The target was an ASCH domain-containing protein with the sequence: MKCLSVSQPYADLIIQGKKTVELRTWNTKFRGEFLVHAPLVIKTEVCKKLGIDKESLRTGVIIGRAELYDVKVYNTAKELKSDYSKHLASSEFLDHKYGFLLKNPKELRVPIPYKGSLGIF

The starting binder was a nanobody, numbered sequentially along its chain: QVQLVETGGGLVQAGGSLRLSCVASGGTFRTVAWGWFRQAPGKERDFVAGIILEFDSTYYQDSVKGRFTISRDNAKNTVYLQMNSLKPEDTAVYYCKAYVPPGPNSRRAYDVWGRGTLVTVSS

Folding the sequences together gives this model.
């Protein structure tokens, strides 16, 4: 895995170091650095809940990189909620039992446009 | 205005190798990333390889991993594509691309494309 698409505002939160757990419904054996891609879709309700101005968010770009160092398994909603400050995820992610543990975020000074058909991957 | 010129294309037999070069010229040139793309007859232009300078990291389309290598020489404003173990399906016009950051010539980031160089791989 060389690049991961993360919907805004979560992509910015990862690159800023505020979100250290990315929730997925699937597991991976990949460990290492990956590029963070912010697709065109913005999760507007998450922006409202977190007080984020959606007009300030970058989309259609690679915004930086992070490192996936481990995967945590959440077996109950209680376990998931206990890490709320790390994943910042809303209730729509209650069925997401895999937490990708992230460190060493690095923001690009100049984001790189990426739209899939002419992109890096 | 910045111009990119690709060289090194040509006719080669399957299993052969070619090295493409792309040189940037015109004024003060800076880039944050380079890309190689290709367009086969009747197809859309596809990504082949890229390099992000800030991270010193390289990226490849799956079909070329292990066969193609992107590299750069910043002093010469040049990006390279070493193409080994060429196959007929690699036949295309190859384009380089540079991602230019904001600077003295433009307040906005922009990209620029080369004119392309034809690679033909015969069976």
């Amino acid at each position: 895995m060389k690049c991961l698409s993360v919907s805004q505002p979560y992509a910015d939160l990862i690159i800023q170091g505020k979100k250290t757990v990315e929730l997925r419904t699937w597991n991976t054996k990949f460990r290492g650095e990956f590029l963070v891609h912010a697709p065109l879709v913005i999760k507007t309700e998450v922006c409202k809940k977190l007080g984020i101005d959606k007009e300030s968010l970058r989309t259609g770009v690679i915004i930086g990189r992070a490192e996936l160092y481990d995967v945590k398994v959440y077996n109950t909603a209680k376990e998931l909620k206990s890490d709320y400050s790390k994943h910042l995820a809303s209730s729509e992610f209650l069925d997401h039992k895999y937490g990708f543990l992230l460190k060493n975020p690095k923001e690009l000074r100049v984001p790189i446009p990426y739209k899939g058909s002419l992109g890096i991957f | 205005q910045v111009q990119l010129v690709e060289t090194g294309g040509g006719l080669v037999q399957a299993g052969g190798s070619l090295r493409l070069s792309c040189v940037a010229s015109g004024g003060t040139f800076r880039t944050v990333a380079w890309g190689w793309f290709r367009q086969a007859p009747g197809k859309e232009r596809d990504f082949v390889a890229g390099i992000i300078l800030e991270f010193d990291s390289t990226y490849y389309q799956d079909s070329v991993k292990g066969r193609f290598t992107i590299s750069r020489d910043n002093a010469k404003n040049t990006v390279y594509l070493q193409m080994n173990s060429l196959k007929p399906e690699d036949t295309a016009v190859y384009y380089c691309k540079a991602y230019v950051p904001p600077g003295p010539n433009s307040r906005r980031a922009y990209d620029v494309w080369g004119r392309g160089t034809l690679v033909t791989v015969s069976s």

All structures and changes in binding described here were predicted, not measured.

The first variant combined R30S and V32A in CDR1 with Y59A in CDR2, and was predicted to bind far better than the starting design. Binder position 30 made no lasting contact as either residue, and Ala32 lay against target Val110 as the valine had. Tyr59 had rested on target Leu35 and Ile120, whereas Ala59 met Leu118 and Ile120. Contacts also appeared between binder Ala33, Phe47 and Ser57 and target Ile112, Leu118 and Met1, respectively. Smaller side chains may have let the nanobody settle closer to this hydrophobic surface, although no one mutation could be credited. All three were kept, and this variant became the reference, the best design so far.

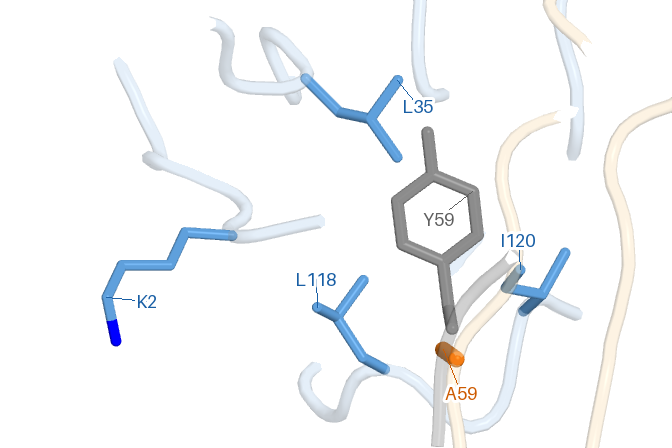
Y59A is shown near target Lys2, Leu35, Leu118 and Ile120, with the old side chain gray, the new one orange and the target residues blue. In every panel, a dashed line is a polar contact in that particular model; a bond that most other predictions lack is treated as absent in the text.

G50S and F55V in CDR2, together with A98F in CDR3, were computed to be strongly unfavorable. In the reference, binder Phe55 lay against target Leu35, Gly64, Arg65, Lys106 and Leu108. Binder Ala98 only grazed target Phe121, and Gly50 had no regular partner. The variant could not be placed reliably on the target, so its contacts were unknown. Removing an aromatic ring from a well-filled site was a plausible cause, but so was adding one at position 98.

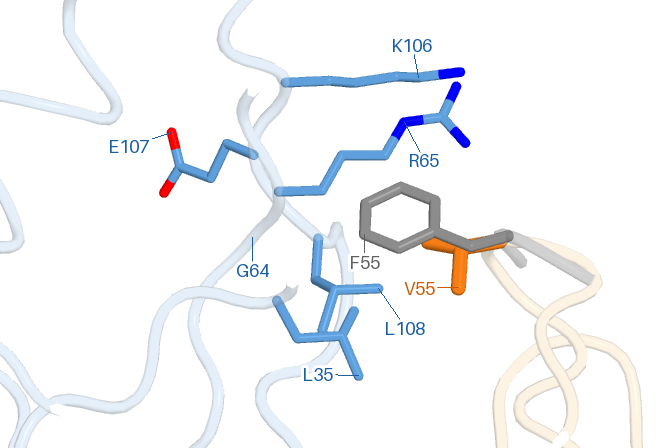
F55V is laid onto the reference pose among target Leu35, Gly64, Arg65, Lys106 and Leu108.

A variant carrying I51L, F55T and Y99K was predicted to bind much worse. Binder Ile51 had made no persistent contact, but Tyr99 in CDR3 had covered target Ile112, Pro113 and Phe121. With Phe55 also replaced, aromatic packing gave way to a small polar side chain and a charged one, and no dependable binding geometry emerged. Either loss might have accounted for the result.

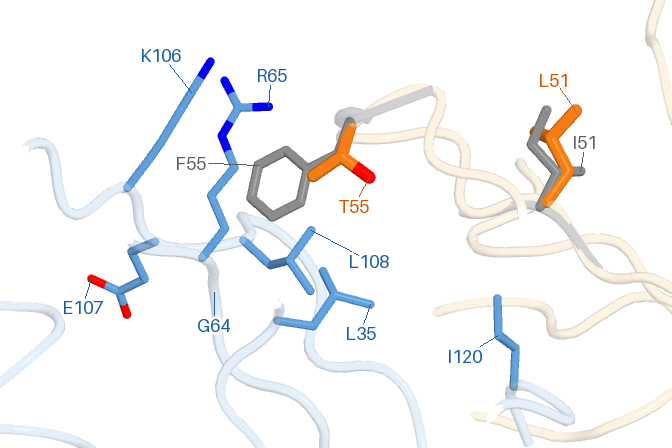
F55T and I51L are superimposed on the reference pose near target Leu35, Arg65, Leu108 and Ile120.

The single CDR1 mutation A33E was computed to be highly unfavorable. The methyl group of binder Ala33 had sat against target Ile112 and Phe121, while the glutamate variant had no well-defined position on the target. A carboxylate is costly to remove from water, and these nonpolar neighbors probably offered neither a compensating partner nor enough room.

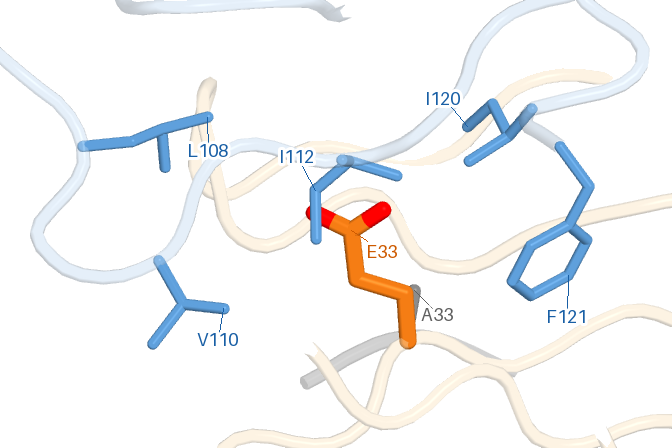
A33E is laid onto the reference pose beside target Val110, Ile112, Ile120 and Phe121.

With G50S, I52K and K97H together, the nanobody was predicted to bind far worse. In the reference, binder Ile52 in CDR2 touched target Ile112, and Lys97 in CDR3 leaned on target Phe121, while binder Gly50 had no stable contact. The modelled complex was too uncertain to show what replaced these interactions. A charge at position 52 seemed poorly matched to an isoleucine partner, but its effect could not be separated from the other two mutations.

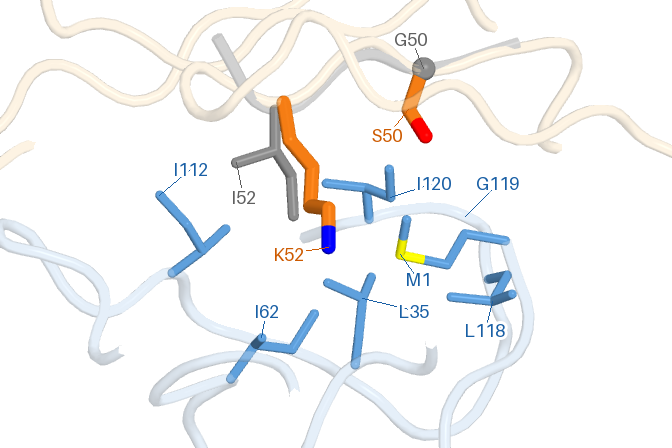
I52K and G50S are overlaid on the reference pose near target Met1, Leu35, Ile62 and Ile112.

E54K, a charge reversal in CDR2, was computed to be very unfavorable. Binder Glu54 had lain along target Leu108 and Arg109 and formed a hydrogen bond to the Arg109 backbone. The lysine variant yielded no trustworthy arrangement. A lysine side chain cannot accept a hydrogen bond as a carboxylate does, and its charge may also have been repelled by target Arg109 and Lys106.

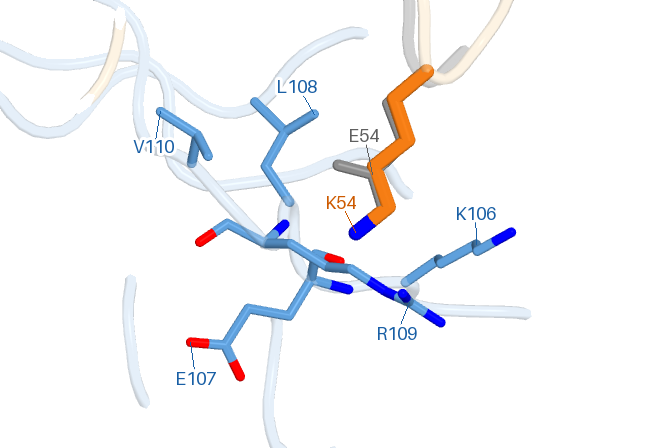
E54K is laid onto the reference pose beside the target segment from Lys106 to Val110.

The A33S variant was predicted to bind worse than the reference. Binder Ser33 kept the alanine's contact with target Ile112 but lost that with Phe121. Binder Lys97 also parted from target Phe121, while binder Ile52 gained a contact with target Ile62. The penalty was milder than with glutamate, which suggested a small nonpolar site where a hydroxyl was costly and a larger, charged group much more so.

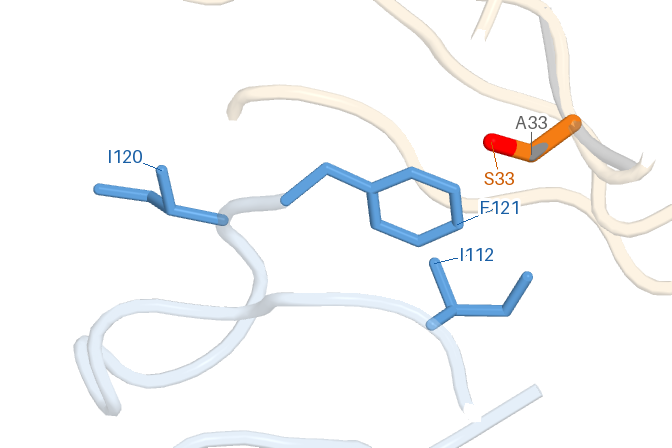
A33S is shown with target Ile112, Ile120 and Phe121.

E54R was computed to be strongly unfavorable. No reliable complex was obtained in which to look for the glutamate's contacts with target Leu108 and Arg109. Arginine, like lysine, is positively charged and donates hydrogen bonds. Both results were consistent with this basic target loop preferring an acceptor or a negative charge, without distinguishing between the two.

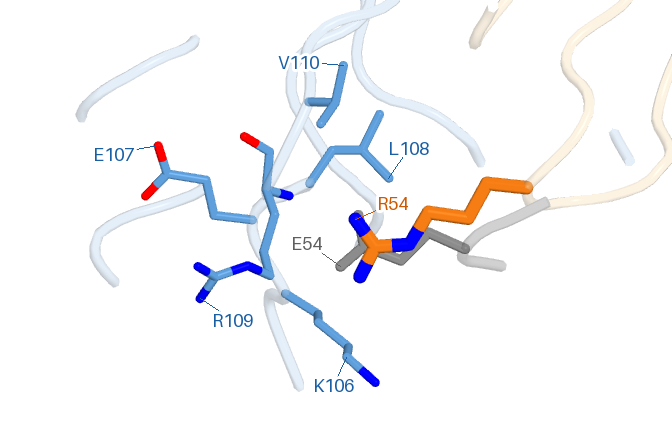
E54R is shown alongside target Lys106, Glu107, Leu108, Arg109 and Val110.

With F55Y, the nanobody was predicted to bind much worse. Tyrosine preserved the ring that had fitted against target Leu35, Gly64, Arg65, Lys106 and Leu108, yet the variant's placement became uncertain. The site may have been too snug for an added hydroxyl, or may have shielded it from water without supplying a hydrogen bond.

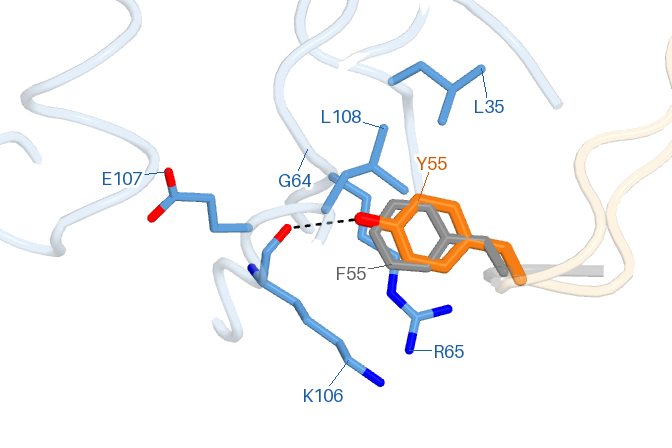
F55Y is shown among target Leu35, Gly64, Arg65, Lys106 and Leu108.

A109G in CDR3 was computed to be favorable. Neither alanine nor glycine at this binder position touched the target consistently, and the only change elsewhere was that binder Ala32 lost contact with target Val110. The contacts therefore did not explain the gain. Glycine permits backbone angles that alanine disfavors, which might have eased the loop's conformation. The mutation was carried forward in the new reference.

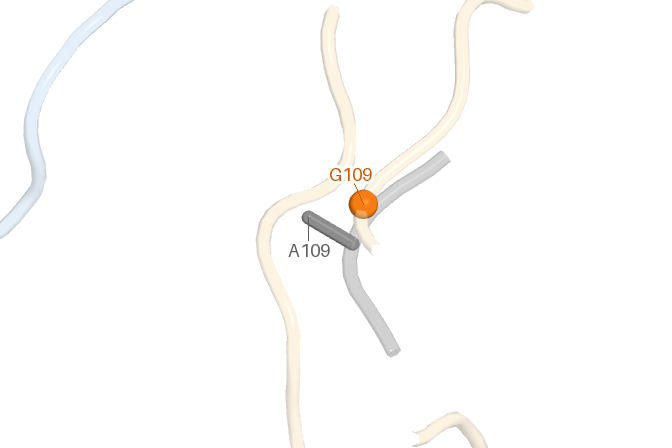
A109G is shown with no target residue close enough to be drawn.

The G50R variant was predicted to bind worse than this reference. Where binder Gly50 had just brushed target Phe121, arginine packed against that ring and donated a hydrogen bond to the backbone of target Met1. Binder Ile52, however, lost contact with target Leu35. The added interactions apparently did not repay the cost of accommodating a long, charged side chain and disturbing the packing nearby.

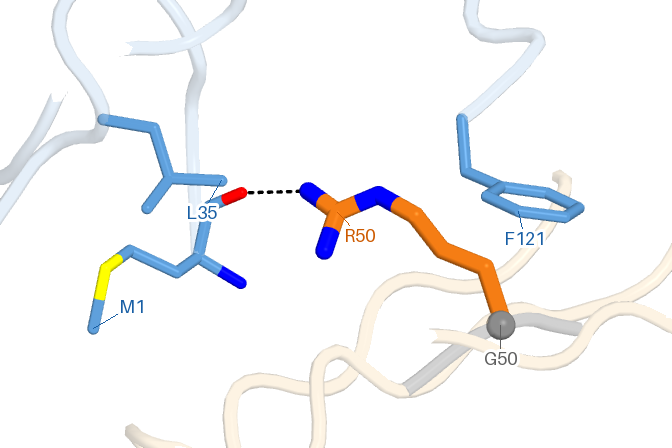
G50R is shown with target Met1, Leu35 and Phe121.

F55E was computed to be highly unfavorable. The variant had no dependable bound arrangement to compare with the phenylalanine's close fit. Although target Arg65 and Lys106 bordered the site, their charges did not make it suitable for an acid. They probably contributed nonpolar surface, forming with target Leu35 and Leu108 a seat better suited to a ring.

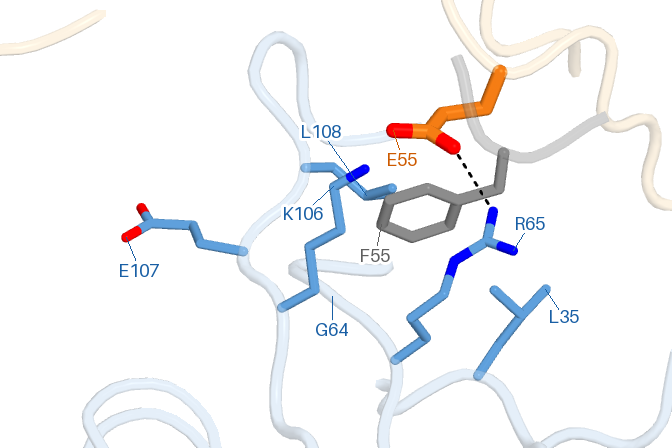
F55E is shown near target Leu35, Gly64, Arg65, Lys106 and Leu108.

A nanobody bearing K97M was predicted to bind far worse. Binder Lys97 had rested against target Phe121, and methionine could in principle have offered similar packing, but the variant could not be positioned with confidence. That contact alone did not explain so large a loss. The lysine may have had an additional role in organizing the base of CDR3.

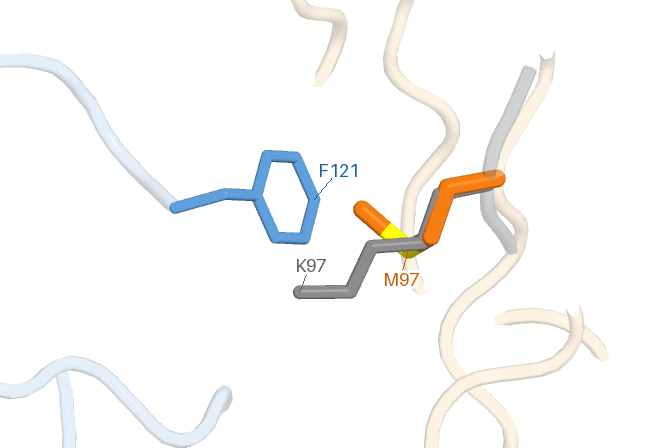
K97M is laid onto the reference pose next to target Phe121.

F55H was computed to be strongly unfavorable. Histidine offered a flat but smaller and more polar ring to the site between target Leu35 and Leu108, and no convincing complex resulted. Taken with tyrosine and glutamate, and less directly with the variants containing valine and threonine, this suggested that the site depended on both the shape and the nonpolar character of phenylalanine.

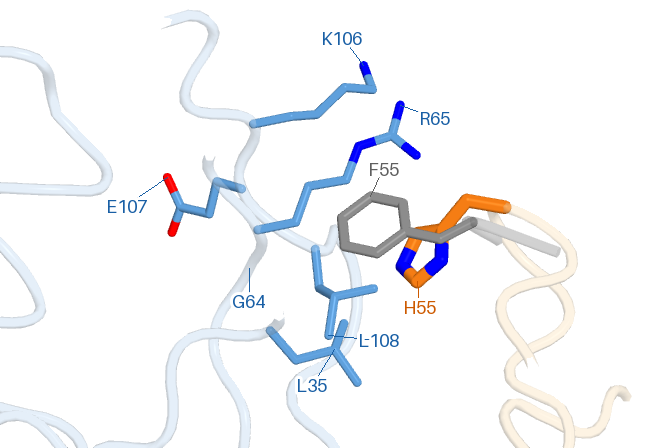
F55H is overlaid on the reference pose among target Leu35, Gly64, Arg65, Lys106 and Leu108.

On its own, G50S was computed to be roughly neutral, and it was not retained. The glycine's glancing contact with target Phe121 disappeared, and serine formed no lasting replacement. Binder position 50 thus seemed to tolerate a small side chain better than arginine. The large losses in the two earlier variants containing G50S probably came from the accompanying mutations.

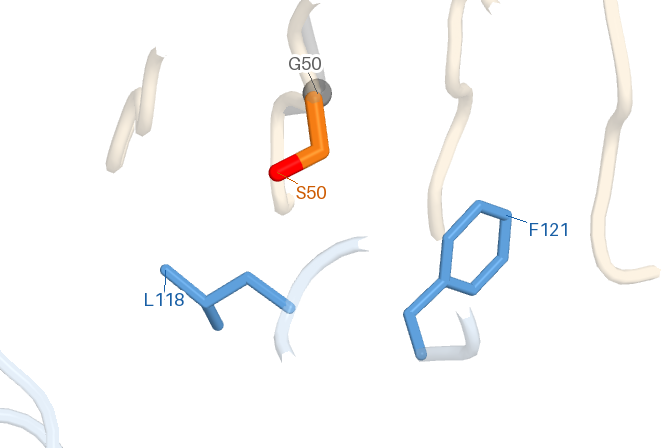
G50S is shown near target Leu118 and Phe121.

The CDR3 variant P102R was predicted to bind better. Neither proline nor arginine at this position made a persistent target contact, but the surrounding interface changed. Binder Ala32 and Tyr99 gained contacts with target Val110, and the backbone of binder Arg107 formed a hydrogen bond to target Arg58, while binder Lys97 lost its contact with target Phe121. Releasing the proline's backbone constraint may have let the loop lie more closely along the target. This variant became the reference.

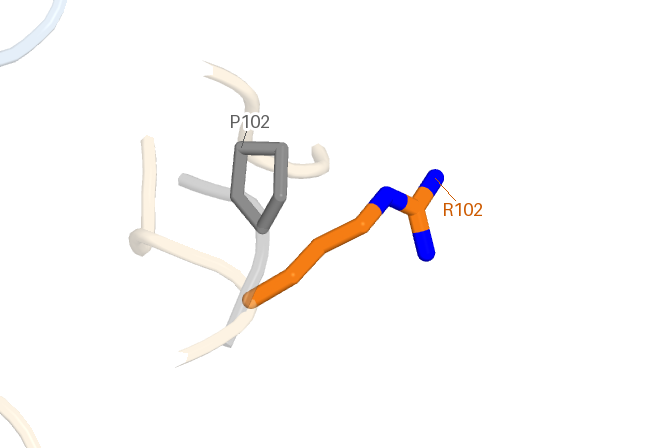
P102R is shown without target residues, none being near enough to draw.

L53V in CDR2 left predicted binding about the same and was not carried forward. Neither side chain engaged the target consistently, although binder Phe47 gained a contact with target Leu118. Position 53 probably faced away from the surface used by its neighbors, which would explain its tolerance of a conservative change.

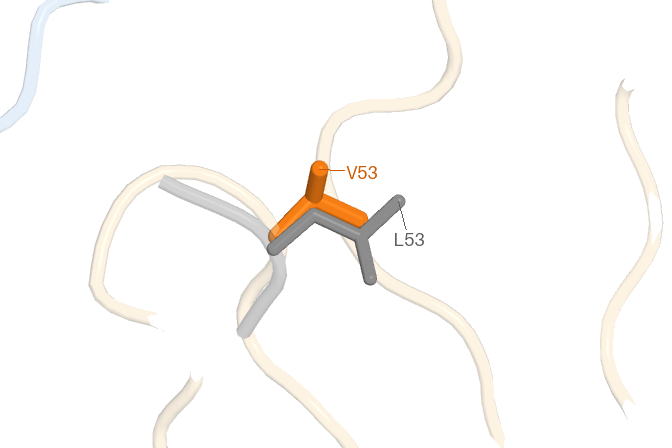
L53V is shown with no target residue within drawing distance.

D111E in CDR3 was computed to make little difference, and the reference was kept. Neither acid had a steady partner on the target. Binder Lys97 regained its contact with target Phe121 without evident benefit, a further hint that this contact did not account for the sensitivity of position 97.

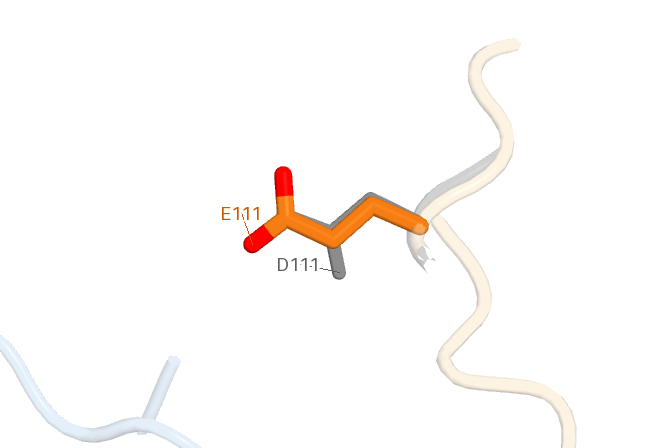
D111E is shown alone, as no target residue lies close enough to be drawn.

The best design overall carried R30S, V32A, Y59A, P102R and A109G. It was predicted to bind far better than the starting nanobody, with a confidently modelled interface, and its sequence was: QVQLVETGGGLVQAGGSLRLSCVASGGTFSTAAWGWFRQAPGKERDFVAGIILEFDSTAYQDSVKGRFTISRDNAKNTVYLQMNSLKPEDTAVYYCKAYVPRGPNSRRGYDVWGRGTLVTVSS

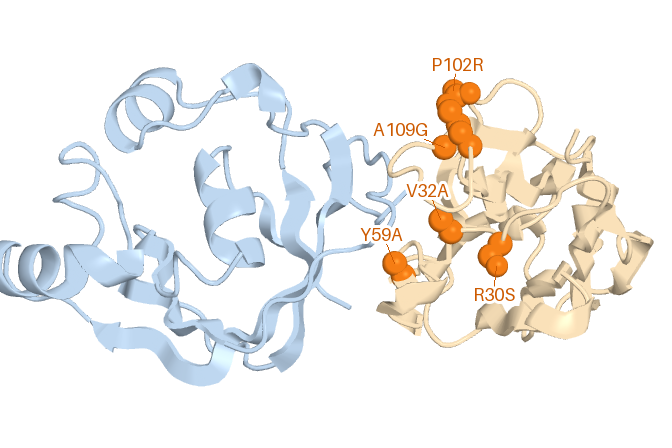
The whole final complex is shown with the target pale blue, the binder pale orange and the side chains that differ from the start as orange spheres.

The predictions favored a binder that fitted closely over the target's hydrophobic surface. Binder Phe55 occupied the site formed by target Leu35, Gly64, Arg65, Lys106 and Leu108, where only phenylalanine served among the residues tried. A small, nonpolar Ala33 suited target Ile112 and Phe121. The binder's aliphatic Ile52 met target Leu35, Ile62, Ile112 and Phe121, and its aromatic Tyr99 covered target Val110, Ile112 and Pro113, although neither was mutated alone. Framework Phe47 added packing against target Gly119 and Phe121.

Around this core, the predictions favored binder Glu54, hydrogen bonded to the backbone of target Arg109, and lysine at binder position 97, for reasons the contacts left unclear. In the final model, binder Thr58 made a backbone hydrogen bond with target Met1, and binder Arg107 formed a salt bridge with target Glu107 and hydrogen bonds to the backbone of Leu108 and Arg109; neither binder position was tested.

Predicted gains came from smaller side chains at binder positions 30, 32 and 59 as a group, and from Arg102 and Gly109, which seemed to act indirectly through CDR3. The predictions argued against polar groups at position 33, a positive charge at 54, a bulky charged residue at 50, methionine at 97, and even a conservative replacement of Phe55.